A phenylalanine at the tip of a helix sits in the middle of this site, with a tryptophan, a pair of isoleucines and a proline-containing loop around it. The target is a putative antitoxin component of a toxin-antitoxin system, from the TIGR02293 family in Aquiflexum, and the binder is a 73-residue helical minibinder. Every structure here is a model of the two together, and every binding outcome is predicted from such models, not measured.

The target sequence: MKNYQDILDILGKDQFTFKVEEPLDFYVVADKGLAASVLQNFKASFSLGLSQIATILSSSEPTLYRRIKENKSLPKQEAIKLLEATDLFIYGEEVFGNREDFFKWTELPNTALGGLKPMEVIGYPEGISKVRDLLTRIEYNIYS

The starting binder: SEEKEKELEELRKELREARRRFAIAFALLEGVFLDPDGPTEETQKEEKELIEEMRELAEEIEELEEQIEEVEQ

The binder lays its first helix across the site. At one end, its R16 rests on target Y143, while its R20 hydrogen-bonds to the backbone of target V95 and leans on I142. In the middle, binder I24 meets that phenylalanine, F96, and binder L28 lies against target D101, K104 and W105. Farther along, binder V32, L34 and P36 cover the target loop from L108 to T111. From the second helix, binder E46 forms a salt bridge with target K104.

The first candidate, I24T, is predicted to strengthen binding greatly. Threonine touches target F96 just as isoleucine does, and new contacts appear nearby: binder R20 reaches F96 as well, and binder A27 meets target I138. My reading is that the smaller side chain, still branched at the beta carbon, lets the helix settle closer. T24 is carried forward.

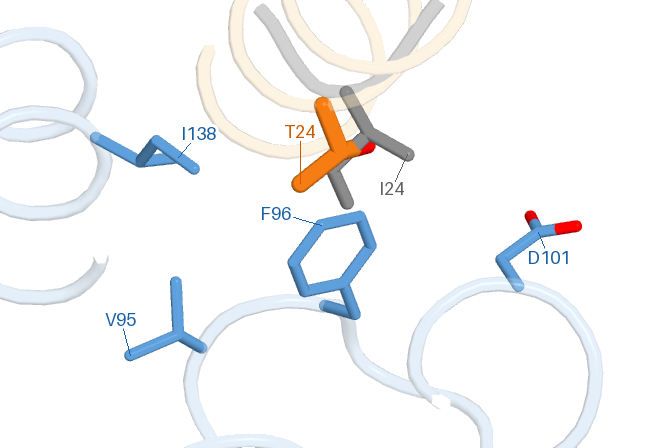
I24T beside target V95, F96, D101 and I138, with the old side chain gray, the new one orange and the target's residues blue. Only one of the repeated predictions is pictured each time, with dashes for its possible hydrogen bonds; the text counts only contacts that most of the models share.

R16F+R20E ranks far worse than the best design so far, and the model no longer places the binder with confidence. In the parent, binder R16 lies on target Y143, and R20 hydrogen-bonds to the backbone of target E94 and V95 while resting against V95, F96 and I142. Backbone carbonyls near the end of a helix welcome a positive donor, so glutamate looks a poor match, though the phenylalanine may share the blame.

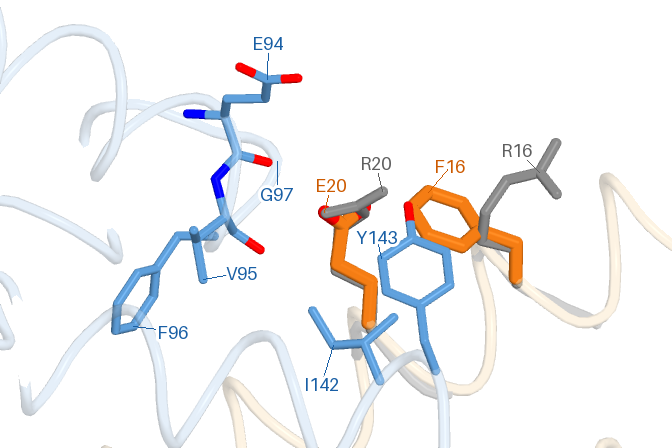
R16F+R20E, laid onto the earlier design's pose, near target E94, V95, F96, I142 and Y143.

G31Y+E46D is predicted to be very damaging. Binder G31 only grazes target L108 and P109, and tyrosine there makes a real contact with L108. Aspartate at binder position 46, however, has no lasting hold on the target. It keeps the charge of glutamate but is one methylene shorter, probably too short to reach target K104. The cost could come from that lost salt bridge, from accommodating the ring, or from both.

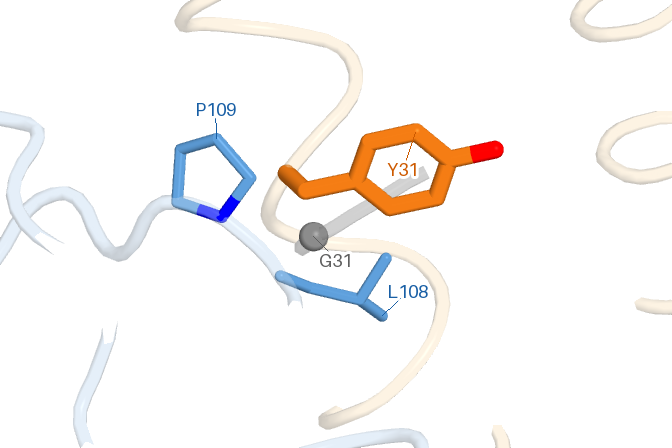
G31Y next to target L108 and P109.

With R20N+A27G, predicted binding weakens sharply and the binder's position becomes uncertain. Asparagine can donate hydrogen bonds, but it lacks the reach and charge that arginine brings to the target's E94 and V95 backbone. Glycine removes the methyl group that binder A27 sets against target I138, and it also tends to loosen a helix. Either loss could matter.

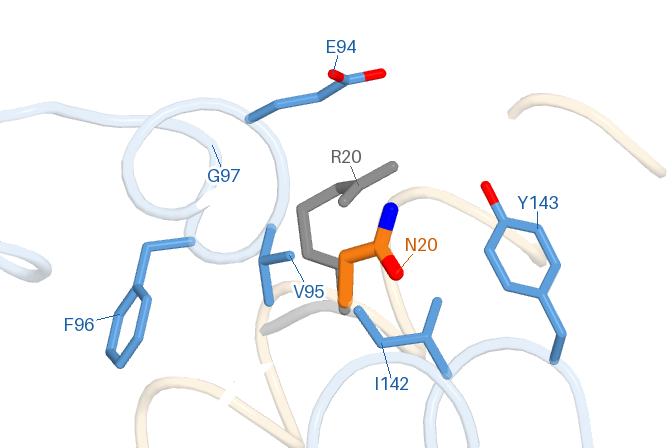
R20N, laid onto the earlier design's pose, among target E94, V95, F96 and I142.

R20M+A23M also ranks far worse, with no dependable placement on the target. Methionine can mimic the greasy stem of binder R20, but it cannot replace the hydrogen bonds to the target backbone. The second methionine replaces binder A23, which sits against target N141, and its separate effect cannot be read from this pair.

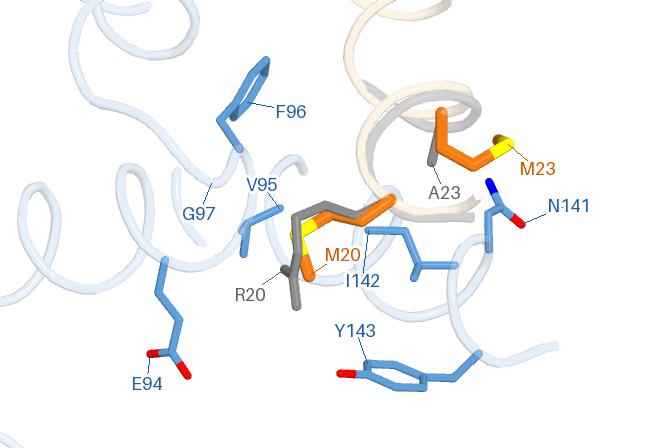
R20M+A23M with target E94, V95, F96, N141 and I142.

R20L+P36F is predicted to weaken binding severely, and the model cannot settle on a pose. Leucine ought to suit the nonpolar surface of target V95, F96 and I142, yet it offers the adjacent backbone no donor. Meanwhile the binder's loop gives up the rigid proline that touches target P109, so two separate parts of the interface are disturbed.

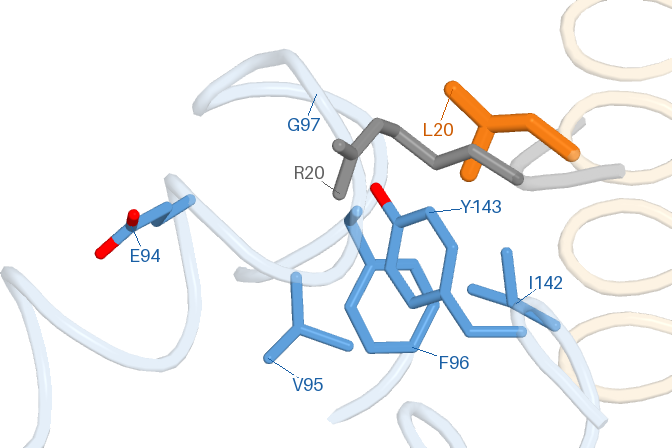
R20L facing target E94, V95, F96 and I142.

For R19K+R20D the prediction is heavily damaging, and again no reliable complex emerges. Binder R19 only brushes target I142, so exchanging it for lysine is a mild change on paper. I suspect the aspartate, which puts a short, negative side chain where arginine bonds to the backbone of target E94 and V95.

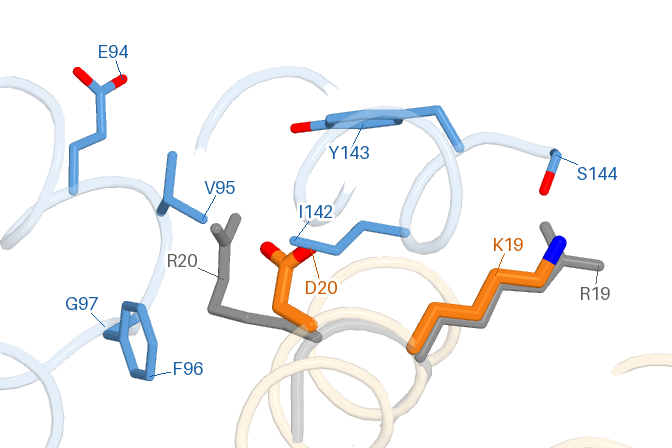
R19K+R20D, laid onto the earlier design's pose, near target E94, V95, I142 and S144.

R20K, on its own, ranks worse. Lysine keeps the hydrogen bond to the backbone of target E94 and still lies on V95 and I142, but the bond to V95 and the contact with F96 are gone. This isolates the position and suggests that length and positive charge do only part of the job. The broad guanidinium of arginine can serve neighbouring carbonyls together, which the lysine amine does not manage here.

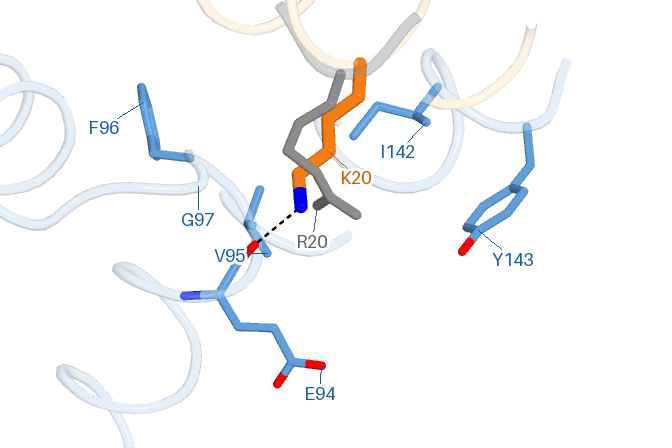
R20K with target E94, V95, F96 and I142.

R19K+L28I is predicted to be advantageous. Binder K19 lies along target I142 and hydrogen-bonds to the backbone of S144, the target's terminal residue, whereas the arginine hardly engages at all. Binder I28 keeps leucine's contacts with target F96, D101 and K104 but lets go of W105. The new hydrogen bond is an appealing explanation, although the branched isoleucine may simply fit better. Both substitutions join T24 in the best design so far.

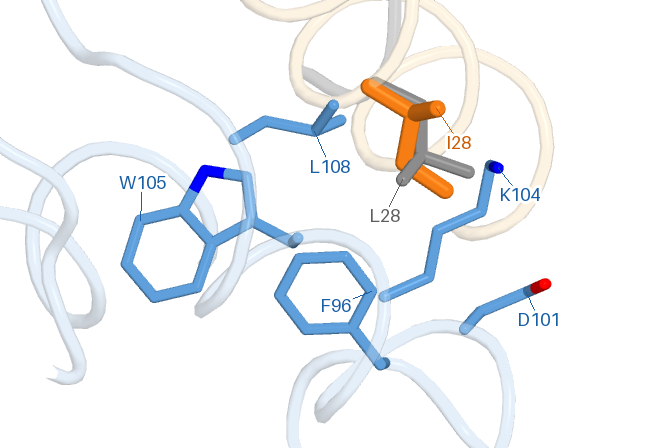
L28I among target F96, D101, K104 and W105.

A23R+E46L ranks far below that design, and the binder has no trustworthy placement. Binder A23 makes only glancing contact with target I138, N141 and I142, and arginine brings a long, charged chain to this largely nonpolar spot. Leucine at binder position 46 cannot form the salt bridge with target K104. Both are plausible liabilities, and the pair does not separate them.

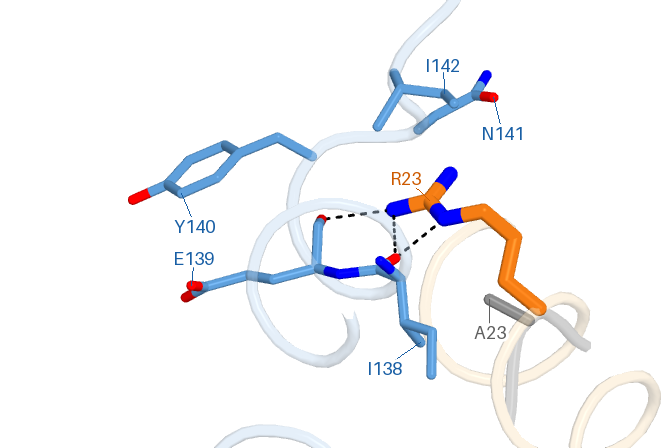
A23R beside target I138, N141 and I142.

The single substitution A27D is predicted to weaken binding drastically, leaving the pose unresolved. The methyl group of binder A27 rests on target I138, close to F96 and W105. A carboxylate in that snug, hydrophobic space would presumably have to shed water with no opposite charge to compensate.

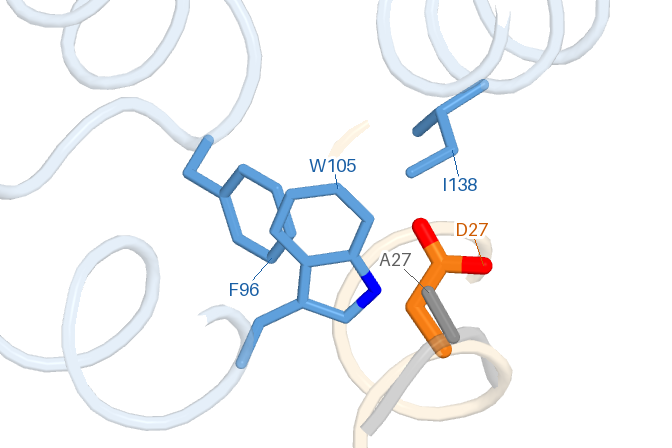
A27D, laid onto the earlier design's pose, with target F96, W105 and I138.

R20H+E46Y comes out ranked far worse, with no convincing arrangement of the two chains. In the best design so far, binder R20 bonds to the target's E94 and V95 backbone, touches I142 and also hydrogen-bonds to Y143. Histidine is shorter and mostly neutral, so it is unlikely to span those partners. Tyrosine at binder position 46 removes the charge pairing with target K104 at the same time.

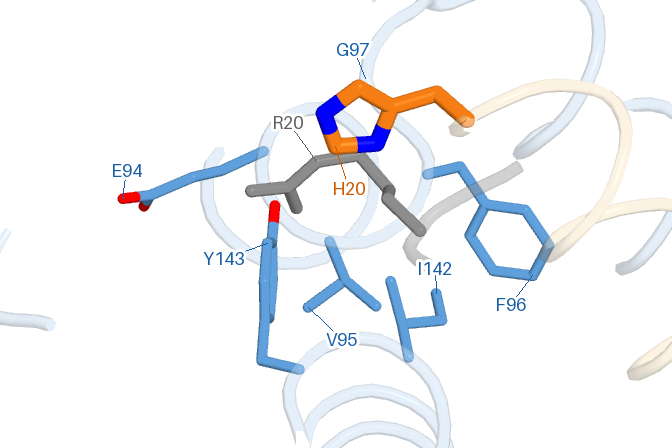
R20H near target E94, V95, I142 and Y143.

R16A is predicted to be strongly damaging. Binder R16 lies against the ring of target Y143, while alanine loses that contact and just skims I142. Since nothing else is substituted, this contact at the edge of the site appears to carry real weight. An arginine can cover an aromatic ring with both its stem and its flat, charged tip, and a methyl group is too short to do either.

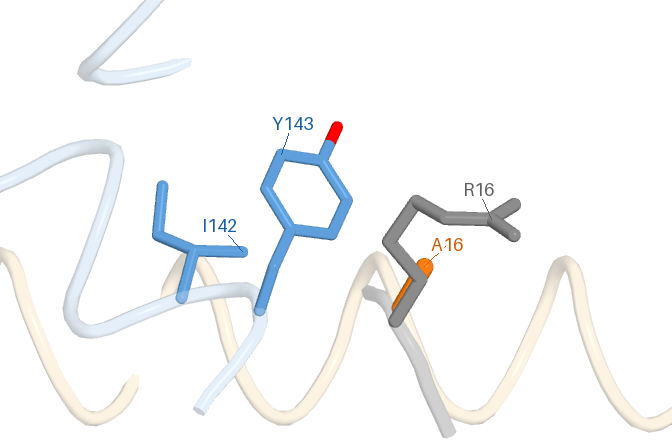
R16A next to target I142 and Y143.

A27E ranks far worse as well. Glutamate keeps the contact with target I138, adds F96 and hydrogen-bonds to W105. Its neighbours rearrange, with binder A23 meeting target I142, T24 meeting D101, and I28 coming away from F96. The added contacts would not lead you to expect this result. As with aspartate, the likely cost is burying an acid among hydrophobic side chains, which a hydrogen bond to tryptophan may not repay.

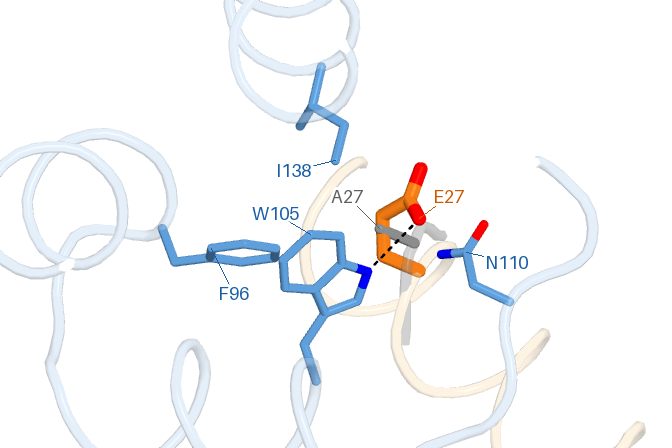
A27E among target F96, W105 and I138.

A23R+L34P is predicted to weaken binding by a wide margin, and the model loses confidence in where the binder sits. Binder L34 covers target P109, N110 and T111. Proline shortens that side chain and removes a backbone hydrogen-bond donor, which could distort the end of the first helix. Arginine at binder position 23 again faces target I138, N141 and I142, but once more its own effect is hidden by a second substitution.

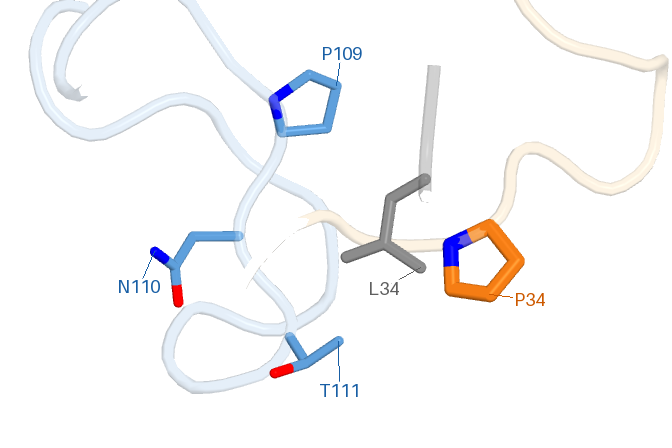
L34P against target P109, N110 and T111.

A23Y+V32L is predicted to strengthen binding. Tyrosine turns the faint contacts of binder A23 into a definite one with target N141, and binder L32 stays on target L108, as valine does. Binder A27 no longer touches target I138, so the gain comes despite a lost contact. Position 23 evidently has room for a large side chain. A flat ring against the asparagine may help, as may leucine's longer reach and greater liking for helices, but neither is tested alone. Both are kept.

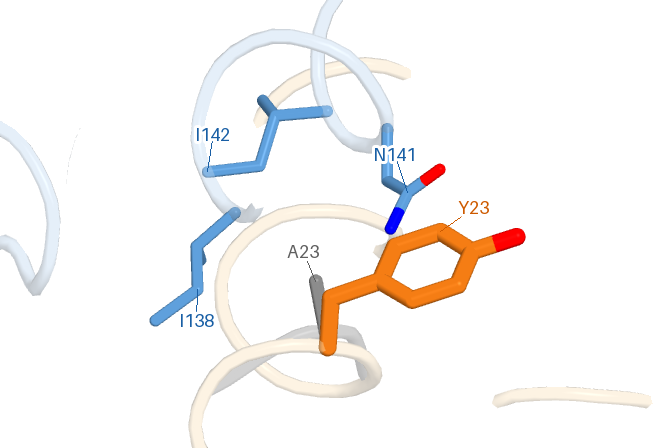
A23Y beside target I138, N141 and I142.

That candidate is the best overall. It carries R19K+A23Y+T24 and the two aliphatic changes, or, written fully from the start, R19K+A23Y+I24T+L28I+V32L. It ranks far better than the starting binder, and its interface is modelled with confidence.

The final binder: SEEKEKELEELRKELREAKRRFYTAFAILEGLFLDPDGPTEETQKEEKELIEEMRELAEEIEELEEQIEEVEQ

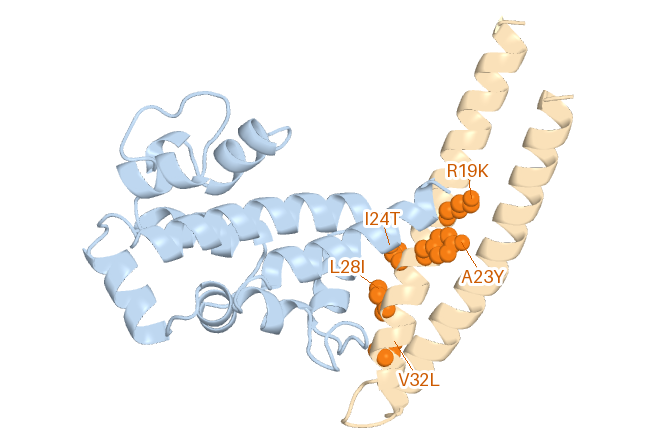
The whole final complex, with the target pale blue, the binder pale orange and the side chains that differ from the start as orange spheres.

The predictions favor a helix anchored by two arginines. Binder R20 bonds to the backbone of target E94 and V95 while lying on V95, F96 and I142; even lysine ranks worse there, and every pair carrying another replacement ranks far worse. Binder R16 covers target Y143 and should not be trimmed to alanine. In the centre, the models prefer threonine over isoleucine at binder position 24 against target F96, and alanine at position 27, where both acids are predicted to be very damaging.

Around that core, the favored binder has lysine at 19 reaching the backbone of target S144, tyrosine at 23 on N141, isoleucine at 28 on F96, D101 and K104, and leucine at 32 on L108, although these gains come only in pairs. It also retains L34 on the target's P109 and T111, and E46 paired with target K104. On the weaker evidence of paired substitutions, the predictions argue against arginine at binder position 23, glycine at 27, tyrosine at 31, proline at 34, phenylalanine at 36, and shortening or neutralizing the glutamate at 46.